Scientist: The target is a response regulatory domain-containing protein: MTQASILLVEDEALIRMMLVQMVEELGHTVIAEAASVDDGRSVAQIEGYDLAILDINLDGMSVRPVAEAVRSRGLPFFFLSGYGSSGVPHGFEGTPVLAKPCTLDRLKDTIDAVLPNGKT

The starting nanobody, numbered sequentially along its chain, is: QVQLVESGGGLVQPGGSLRLSCAASGFNFEYMFMNWVRQPPGKGLEWVSDISFGGGHTTYVDSVEGRFTIIRDNDKKMVYLQMTSLKTEDTAVYYCAKDFGRGLGDTLGHEGQGTQVTVSS

Computed backbone of the complex, before any changes:
């Protein structure tokens, strides 16, 4: 399998748009987006995504409830971190974190690291 | 293949109104944010507005808040921008978009031809 379907949760419109483009440039597809914890929890339940990319801080709120929803489904994920961000949510200390802004290469490496073998 | 087709632009006087339309196809439209982005003459792309997949959350750049309204119709795969109280600084080519920037650049990854809005007395 050479393509992944991705759930993206990011509250900043320009960053979200840029990440959609970068993910698709890597040959993957963003199939759902959210910009809040509540919407993120809702879209985490949809069928058909292979991994989630989750901003640690969603408009001042922790992404933890979204991460819990993705983990409960057994799906991989990693966090995005900006300047001045808190650390990873409690209970997720081993989860990969990608700093914003990121390069295309760093995004590719992080996606490849969390997907099961043969996904990329 | 992703396709985005904008229409509804035109020449209007300051204070006038226009409604732009965007027909979208070739992607998972109903779960994606949709955006309006504009390019004023001789300038780079400027983000204008977004709308969440359910239509319940919208945001706007400060300069258009209160004057523009973004609307979506998921059944028809359409996005609209209702513009009122138009100003000369709103003159631009308007694009609907699902992405923006070439990874780190200021370009649309998937684009239609846009629709020209000209506000002139």
């Amino acid at each position: 399998m050479t393509q992944a379907s991705i759930l993206l949760v990011e509250d900043e419109a320009l960053i979200r748009m840029m990440l959609v483009q970068m993910v698709e440039e890597l040959g993957h597809t963003v199939i759902a987006e959210a910009a809040s914890v509540d919407d993120g929890r809702s879209v985490a339940q949809i069928e058909g995504y292979d991994l989630a990319i989750l901003d640690i801080n969603l408009d001042g709120m922790s992404v933890r409830p979204v991460a819990e929803a993705v983990r409960s489904r057994g799906l991989p994920f990693f966090f995005l971190s900006g300047y001045g961000s808190s650390g990873v949510p409690h209970g997720f200390e081993g989860t990969p974190v990608l700093a914003k802004p990121c390069t295309l290469d760093r995004l590719k490496d992080t996606i490849d690291a969390v997907l099961p073998n043969g996904k990329t | 293949q992703v396709q985005l087709v904008e229409s509804g632009g035109g020449l209007v006087q300051p204070g006038g109104s226009l409604r732009l339309s965007c027909a979208a196809s070739g992607f998972n439209f109903e779960y994606m944010f949709m955006n309006w982005v504009r390019q004023p003459p001789g300038k780079g792309l400027e983000w204008v507005s977004d709308i969440s997949f359910g239509g319940g959350h919208t945001t706007y750049v400060d300069s258009v808040e209160g004057r523009f309204t973004i609307i979506r119709d998921n059944d028809k795969k359409m996005v609209y921008l209702q513009m009122t109280s138009l100003k000369t600084e709103d003159t631009a080519v308007y694009y609907c978009a699902k992405d923006f920037g070439r990874g780190l650049g200021d370009t649309l990854g998937h684009e239609g031809q846009g629709t020209q809005v000209t506000v002139s007395s």

Colleague: All structures and binding effects here are predicted from computer models rather than measured.

Scientist: The binder's Arg102 only grazes target Gln21. How does changing Arg102 to Asn affect predicted binding?

Colleague: It erodes predicted binding severely, and the variant has no reliable placement on the target. Such a slight contact doesn't explain so large a loss. The starting design remains the current lead.

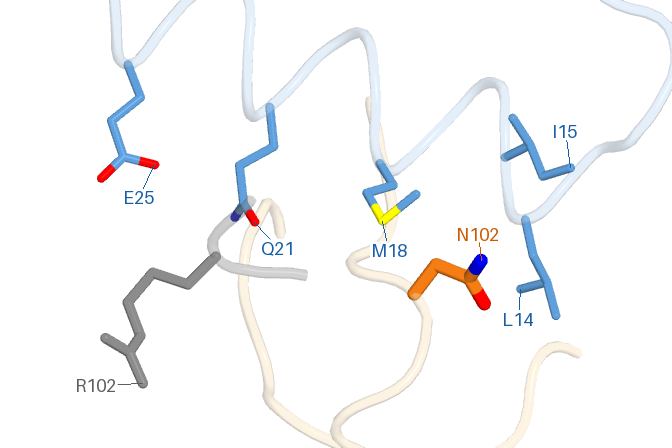
Binder Arg102 to Asn, overlaid on the earlier pose, with the old side chain gray, the new one orange, and target residues including Met18, Gln21 and Glu25 blue. These views use one predicted model apiece and draw its polar contacts as dashes; a bond that most other predictions lack is treated as absent in the text.

Scientist: Binder Phe33, in CDR1, rests against target Arg16, Glu33, Ala34 and Ala35, and its backbone hydrogen-bonds to Glu33. Does Phe33 to Met reduce predicted affinity?

Colleague: Yes, computed affinity falls sharply, and no convincing bound arrangement emerges. In this sequence, the rigid ring may support the loop in a way flexible methionine cannot. The substitution is set aside.

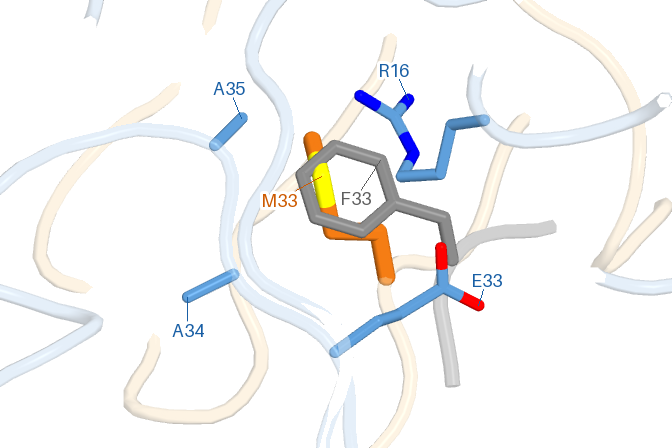
Binder Phe33 to Met beside target Arg16, Glu33, Ala34 and Ala35.

Scientist: Binder Gly101 hydrogen-bonds through its backbone to target Gln21, which binder Arg102 and Gly109 only brush. Do Gly101 to Pro, Arg102 to Ser and Gly109 to Leu make a better or a worse binder?

Colleague: A far worse one is predicted, with no dependable pose, so the current lead stays. Proline restricts the backbone and lacks an amide hydrogen, which could disturb CDR3 near target Gln21. This variant also removes the binder's Arg102 again, so the blame can't be assigned.

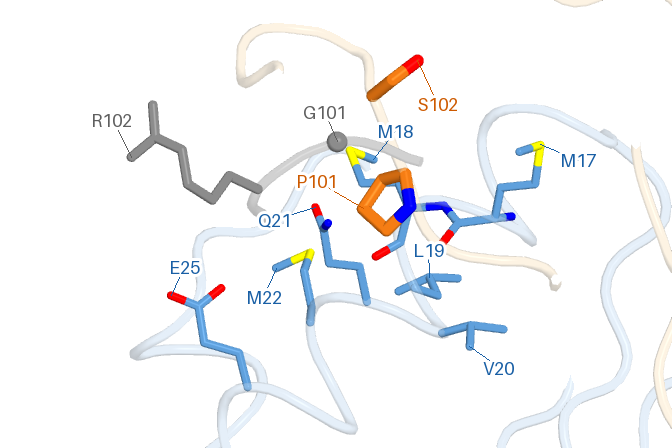
Binder Arg102 to Ser and Gly101 to Pro, overlaid on the earlier pose near target Met17, Met18 and Gln21.

Scientist: Binder Tyr31 lies against target Ala32 and Ile46 and pairs backbones with Glu33. Binder Phe100 contacts target Leu14 and Met17, with backbone hydrogen bonds to Met17 and Met18, while binder Gly103 skims target Met18 and Glu25. Would Tyr31 to Trp, Phe100 to Met and Gly103 to Leu leave binding unaffected?

Colleague: No, predicted binding rises, and this becomes the current lead. Trp31 keeps the old contacts and adds target Val43. Met100 extends its packing to target Met18 and Gln21, though the backbone bond to Met18 goes. Leu103 meets target Met17, and binder Met32 gains target Ala32. Broader nonpolar contact probably helps, but no single substitution can take the credit.

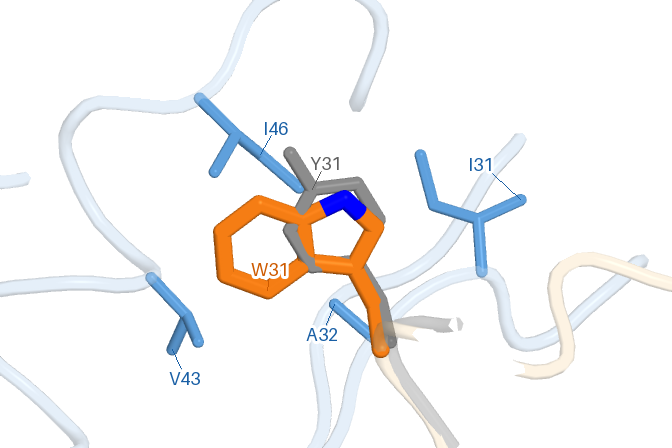
Binder Tyr31 to Trp beside target Ile31, Ala32, Val43 and Ile46.

Scientist: Binder Phe33 still contacts target Arg16 and Glu33 through Ala35. If Phe33 to Met were the only difference from this new lead, would binding remain the same?

Colleague: No, it is predicted to increase, so Met33 joins the current lead. It covers the same residues, although its backbone bond to target Glu33 is absent in this model, and binder His57 gains a hydrogen bond to target Asp39. The same substitution is very costly in the starting design, so the three intervening changes may alter how the loop sits and which side chain fits.

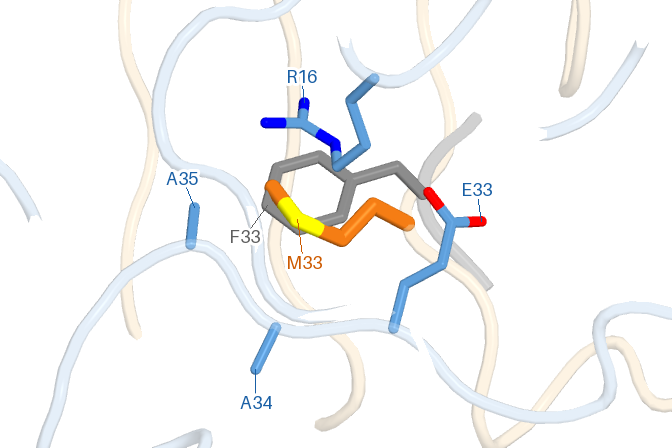
Binder Phe33 to Met among target Arg16, Glu33, Ala34 and Ala35.

Scientist: Binder Asn28 touches target Ile31, Asn35 touches target Met17, and Phe53 in CDR2 leans on target Asp39 and Val43. Is combining Asn28 to Pro, Asn35 to Asp and Phe53 to Leu deleterious to binding?

Colleague: Yes, highly deleterious in the prediction, with no trustworthy pose, so none is kept. Proline might distort CDR1, aspartate puts a charge beside nonpolar methionine, and leucine removes an aromatic face. Any of these could contribute.

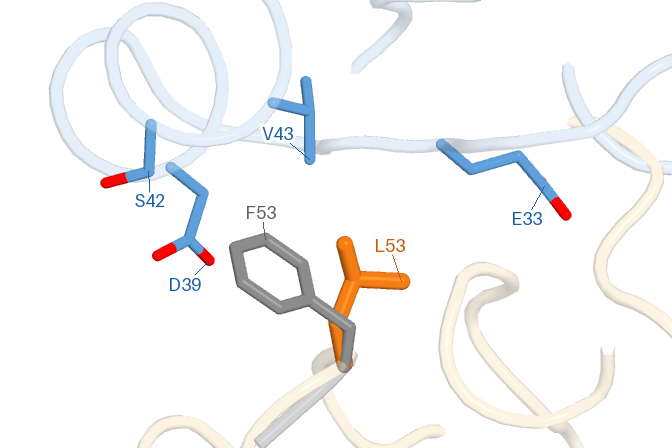
Binder Phe53 to Leu, overlaid on the earlier pose near target Asp39, Ser42 and Val43.

Scientist: Binder Asp50 forms a salt bridge with target Arg16, Phe53 covers target Asp39 and Val43, and Leu103 now only grazes target Met17. What do Asp50 to Ala, Phe53 to Tyr and Leu103 to Gln do to binding?

Colleague: They greatly weaken predicted binding and leave the placement uncertain. Alanine cannot form the salt bridge, which makes it a plausible cause, but the other two substitutions may matter too. The current lead stands.

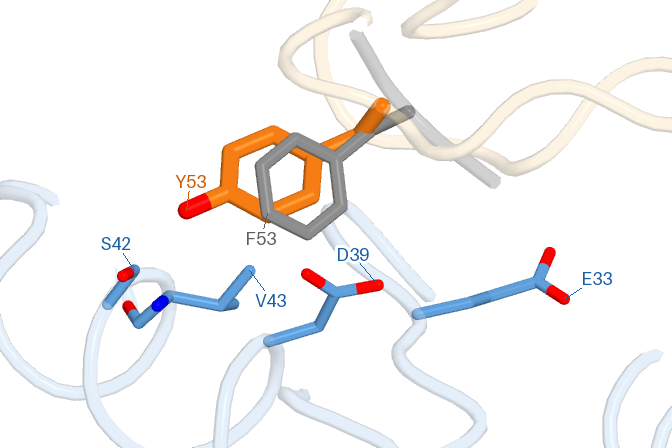
Binder Phe53 to Tyr beside target Glu33, Asp39, Ser42 and Val43.

Scientist: Does Phe53 to Gly alone, at that same contact with target Asp39 and Val43, reduce the binder's affinity?

Colleague: Yes, predicted affinity drops steeply, and the model finds no settled complex. Glycine removes the whole side chain and loosens the backbone, so both packing and loop shape probably suffer. Phe53 stays.

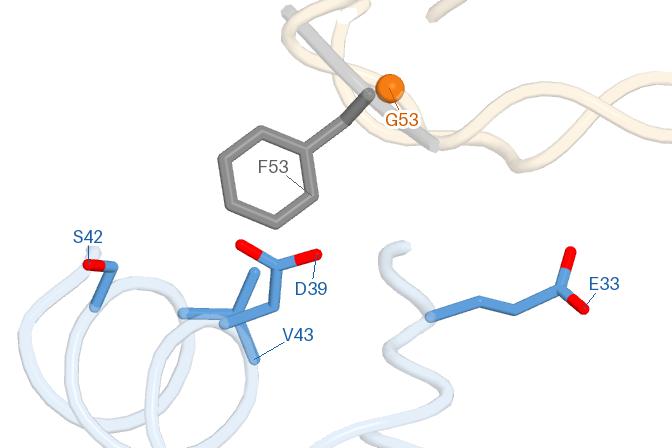
Binder Phe53 to Gly, overlaid on the earlier pose near target Asp39 and Val43.

Scientist: Binder Lys98 makes a salt bridge with target Glu24, while Asn35 meets target Met17 and Phe53 meets target Asp39 and Val43. Is the binder better or worse with Asn35 to Trp, Phe53 to His and Lys98 to Val?

Colleague: Much worse by prediction, without a credible pose, so the current lead holds. Tryptophan may crowd its site, histidine is more polar than phenylalanine, and valine gives up a charge pair. Their effects can't be separated here.

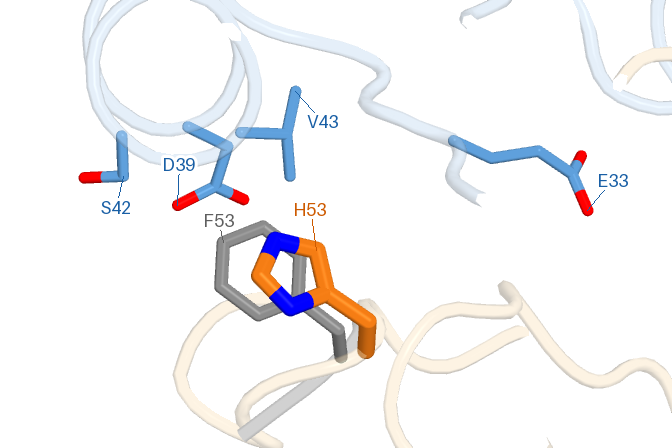
Binder Phe53 to His, overlaid on the earlier pose near target Asp39 and Val43.

Scientist: Binder Gly54 has no consistent contact with the target. Is it true that Gly54 to Asn would leave binding unaffected?

Colleague: No, binding is expected to rise, and Asn54 is carried into the current lead. It makes only glancing contact with target Asp39. An amide suits that polar neighbor and might influence the shape of CDR2, but the contacts don't really explain the gain.

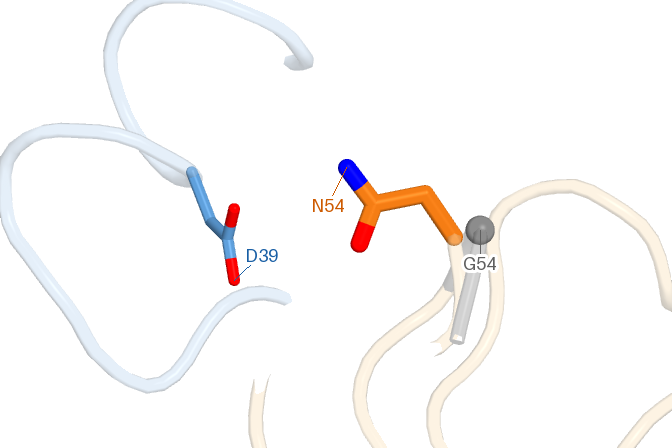
Binder Gly54 to Asn beside target Asp39.

Scientist: Binder Trp31 spans target Ala32, Val43 and Ile46 and pairs backbones with Glu33. With Trp31 to Ile as the only difference, would binding stay the same?

Colleague: No, modelled binding decreases greatly, with no clear bound position, so Trp31 is retained. Being hydrophobic appears insufficient here. A short, branched side chain probably cannot cover the patch as tryptophan does, or as tyrosine partly does.

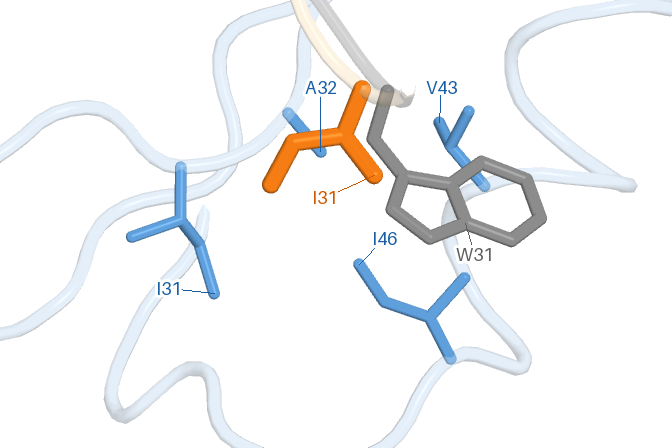
Binder Trp31 to Ile, overlaid on the earlier pose near target Ala32, Val43 and Ile46.

Scientist: Binder Asn28 contacts target Ile31, Ser52 brushes target Asp39, and Phe53 sits on target Asp39 and Val43. Are Asn28 to Gly, Ser52 to Phe and Phe53 to Met deleterious together?

Colleague: Yes, the predicted loss is large and the pose unresolved, so all three are dropped. A bulky ring replacing serine could crowd CDR2, while the other substitutions could weaken existing packing.

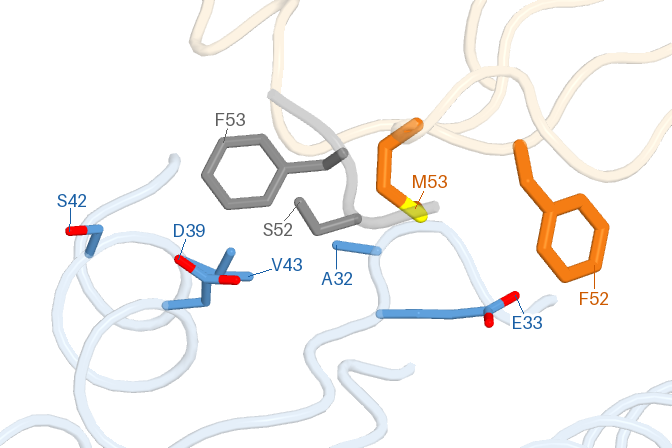
Binder Phe53 to Met and Ser52 to Phe near target Glu33, Asp39 and Val43.

Scientist: Binder Trp31 covers target Ala32, Val43 and Ile46. Met33 lies along target Arg16 and Glu33 through Ala35, now with its backbone bond to Glu33, and Met100 contacts target Leu14, Met17, Met18 and Gln21. How do the reversions Trp31 to Tyr, Met33 to Phe and Met100 to Phe change binding?

Colleague: They erode predicted binding, so the current lead is unchanged. Tyr31 misses target Val43, and Phe100 loses target Gln21 and the backbone bond to Met17. Phe33 keeps the same contacts, while target Asp39 hydrogen-bonds to binder Asn54 instead of His57. Reduced packing is a likely reason, though the three changes are only compared as a group.

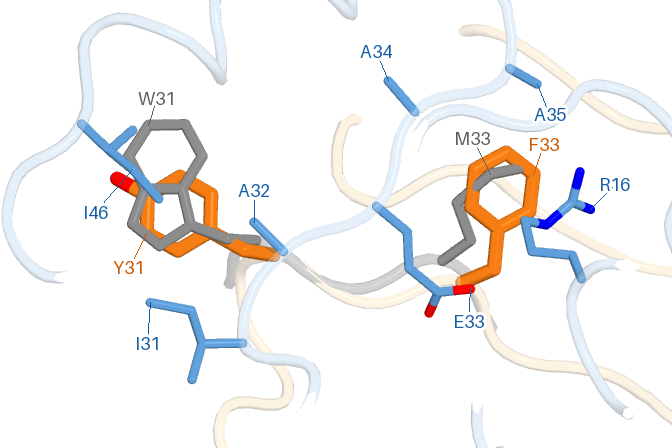
Binder Met33 to Phe and Trp31 to Tyr near target Arg16, Ala32, Glu33 and Ile46.

Scientist: Binder Asp99 touches target Val20 and Gln21, close to the like charge of Glu24, and binder Met33 and Met100 have the contacts just described. Do Met33 to Gln, Asp99 to Ser and Met100 to Thr reduce affinity?

Colleague: Yes, computed affinity falls a long way, with no reliable complex, and the variant is discarded. Serine should ease the charge repulsion, but any benefit may be outweighed by making both methionine positions polar. Asp99 could also have a useful role of its own.

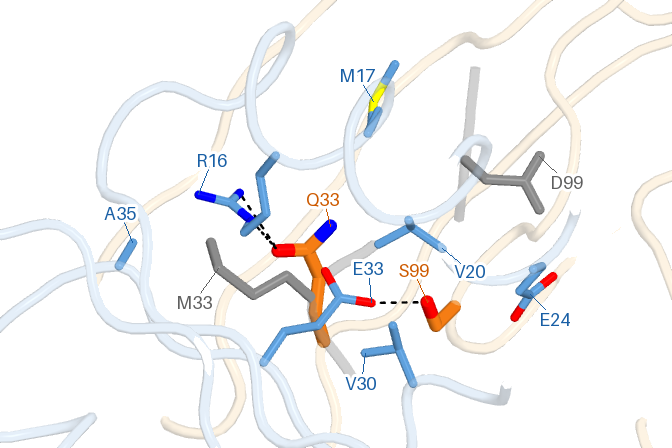
Binder Met33 to Gln and Asp99 to Ser near target Arg16, Val20, Glu24 and Glu33.

Scientist: Binder Asn35 rests against target Met17. Does Asn35 to Thr give a better or a worse binder?

Colleague: A worse one is predicted, so Asn35 stays. Threonine still reaches target Met17, but binder Trp47 and Met100 both lose target Leu14. The branched side chain may shift the packing around it, so keeping a residue's own contact doesn't guarantee that its neighbors keep theirs.

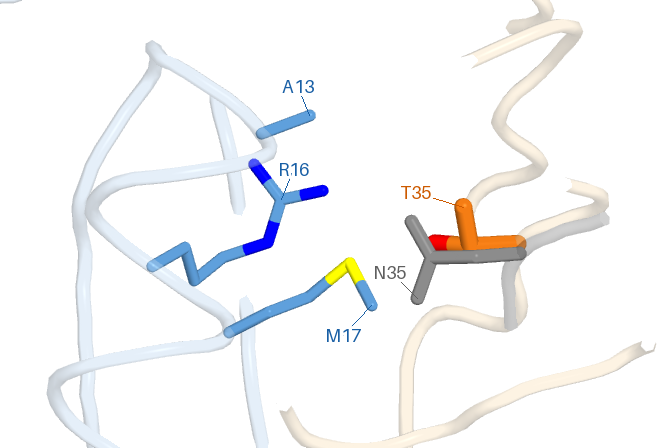
Binder Asn35 to Thr beside target Ala13, Arg16 and Met17.

Scientist: Binder Phe53 presses against target Asp39 and Val43. Would Phe53 to Arg leave binding unaffected?

Colleague: No, predicted binding drops heavily, and the current lead is kept. Arg53 forms a salt bridge with target Asp39, hydrogen-bonds to Ser42 and still touches Val43. However, binder His57 loses its bond to target Asp39, and binder Asn28 loses target Ile31. The new polar bonds probably fail to repay those losses, the missing ring and the cost of drawing a charge out of water.

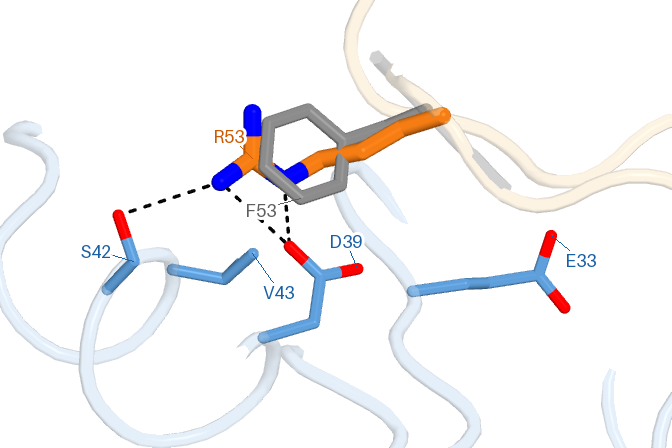
Binder Phe53 to Arg beside target Glu33, Asp39, Ser42 and Val43.

Scientist: Binder Met32 lies along target Val30 through Glu33, Met33 meets target Arg16 and Glu33 through Ala35, and Leu103 now skims target Leu14. With Met32 to Arg, Met33 to Phe and Leu103 to Glu, would binding remain the same?

Colleague: No, it is expected to decrease, so none is adopted. Arg32 keeps the packing and adds a salt bridge with target Glu33 and a hydrogen bond to the backbone of target Val30. Phe33 preserves its position's contacts, and Glu103 grazes target Gln21. Meanwhile, binder His57 loses its bond to target Asp39, which bonds to binder Asn54 instead, and binder Met100 loses target Leu14. Those shifts may outweigh the added bonds.

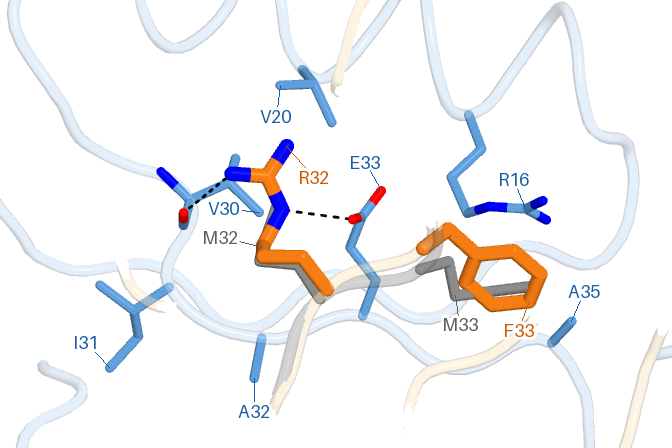
Binder Met32 to Arg and Met33 to Phe near target Arg16, Val30 and Glu33.

Scientist: At the binder's contact with target Asp39 and Val43, is Phe53 to Leu deleterious by itself?

Colleague: Yes, strongly so in the prediction, with no secure placement, and Phe53 is retained. Leucine preserves the nonpolar character, yet fares badly, as glycine and arginine do. That suggests the site depends on the ring's size and flat shape.

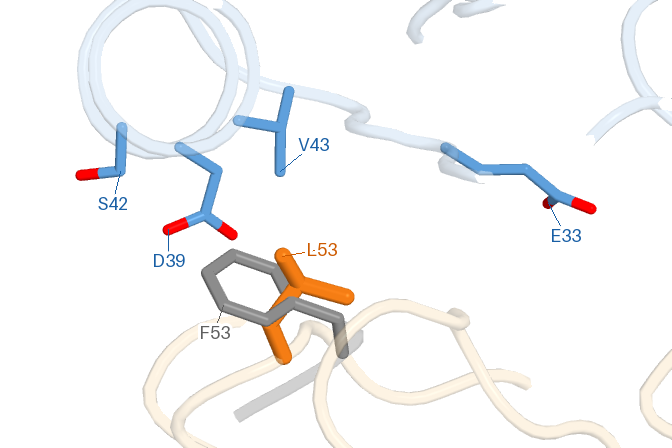
Binder Phe53 to Leu beside target Glu33, Asp39, Ser42 and Val43.

Scientist: Which variant ranks best overall?

Colleague: The one carrying Tyr31 to Trp, Phe33 to Met, Gly54 to Asn, Phe100 to Met and Gly103 to Leu. It is predicted to bind far better than the start, with a confidently modelled interface.

Its sequence is: QVQLVESGGGLVQPGGSLRLSCAASGFNFEWMMMNWVRQPPGKGLEWVSDISFNGGHTTYVDSVEGRFTIIRDNDKKMVYLQMTSLKTEDTAVYYCAKDMGRLLGDTLGHEGQGTQVTVSS

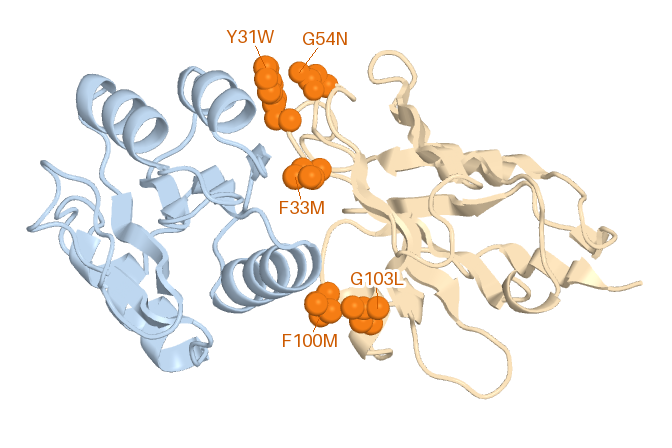
The whole final complex, with the target pale blue, the binder pale orange and side chains that differ from the start as orange spheres.

Scientist: What does this target want from a binder?

Colleague: The predictions favor broad aromatic side chains against the target helix that carries Asp39, Val43 and Ile46, supplied by binder Trp31 and Phe53. They also favor flexible, nonpolar packing, with binder Met32 and Met33 along the target strand around Glu33 and binder Met100 against the helix from Leu14 to Gln21. Met100 is supported only as part of a group, and Met33 helps only once Trp31, Met100 and Leu103 are present.

Around that core, the models prefer asparagine at binder positions 35 and 54. The best variant keeps salt bridges from binder Asp50 to target Arg16 and from binder Lys98 to target Glu24, plus hydrogen bonds from binder His57 to target Asp39 and from the binder's Gly101 backbone to target Gln21, although none of those four residues is changed alone.

The predictions argue against shrinking or branching the aromatic anchors, putting a positive charge at binder position 53, or assuming that a lightly contacting residue such as Arg102 is expendable. They also disfavor new salt bridges that come at the expense of contacts elsewhere in the interface.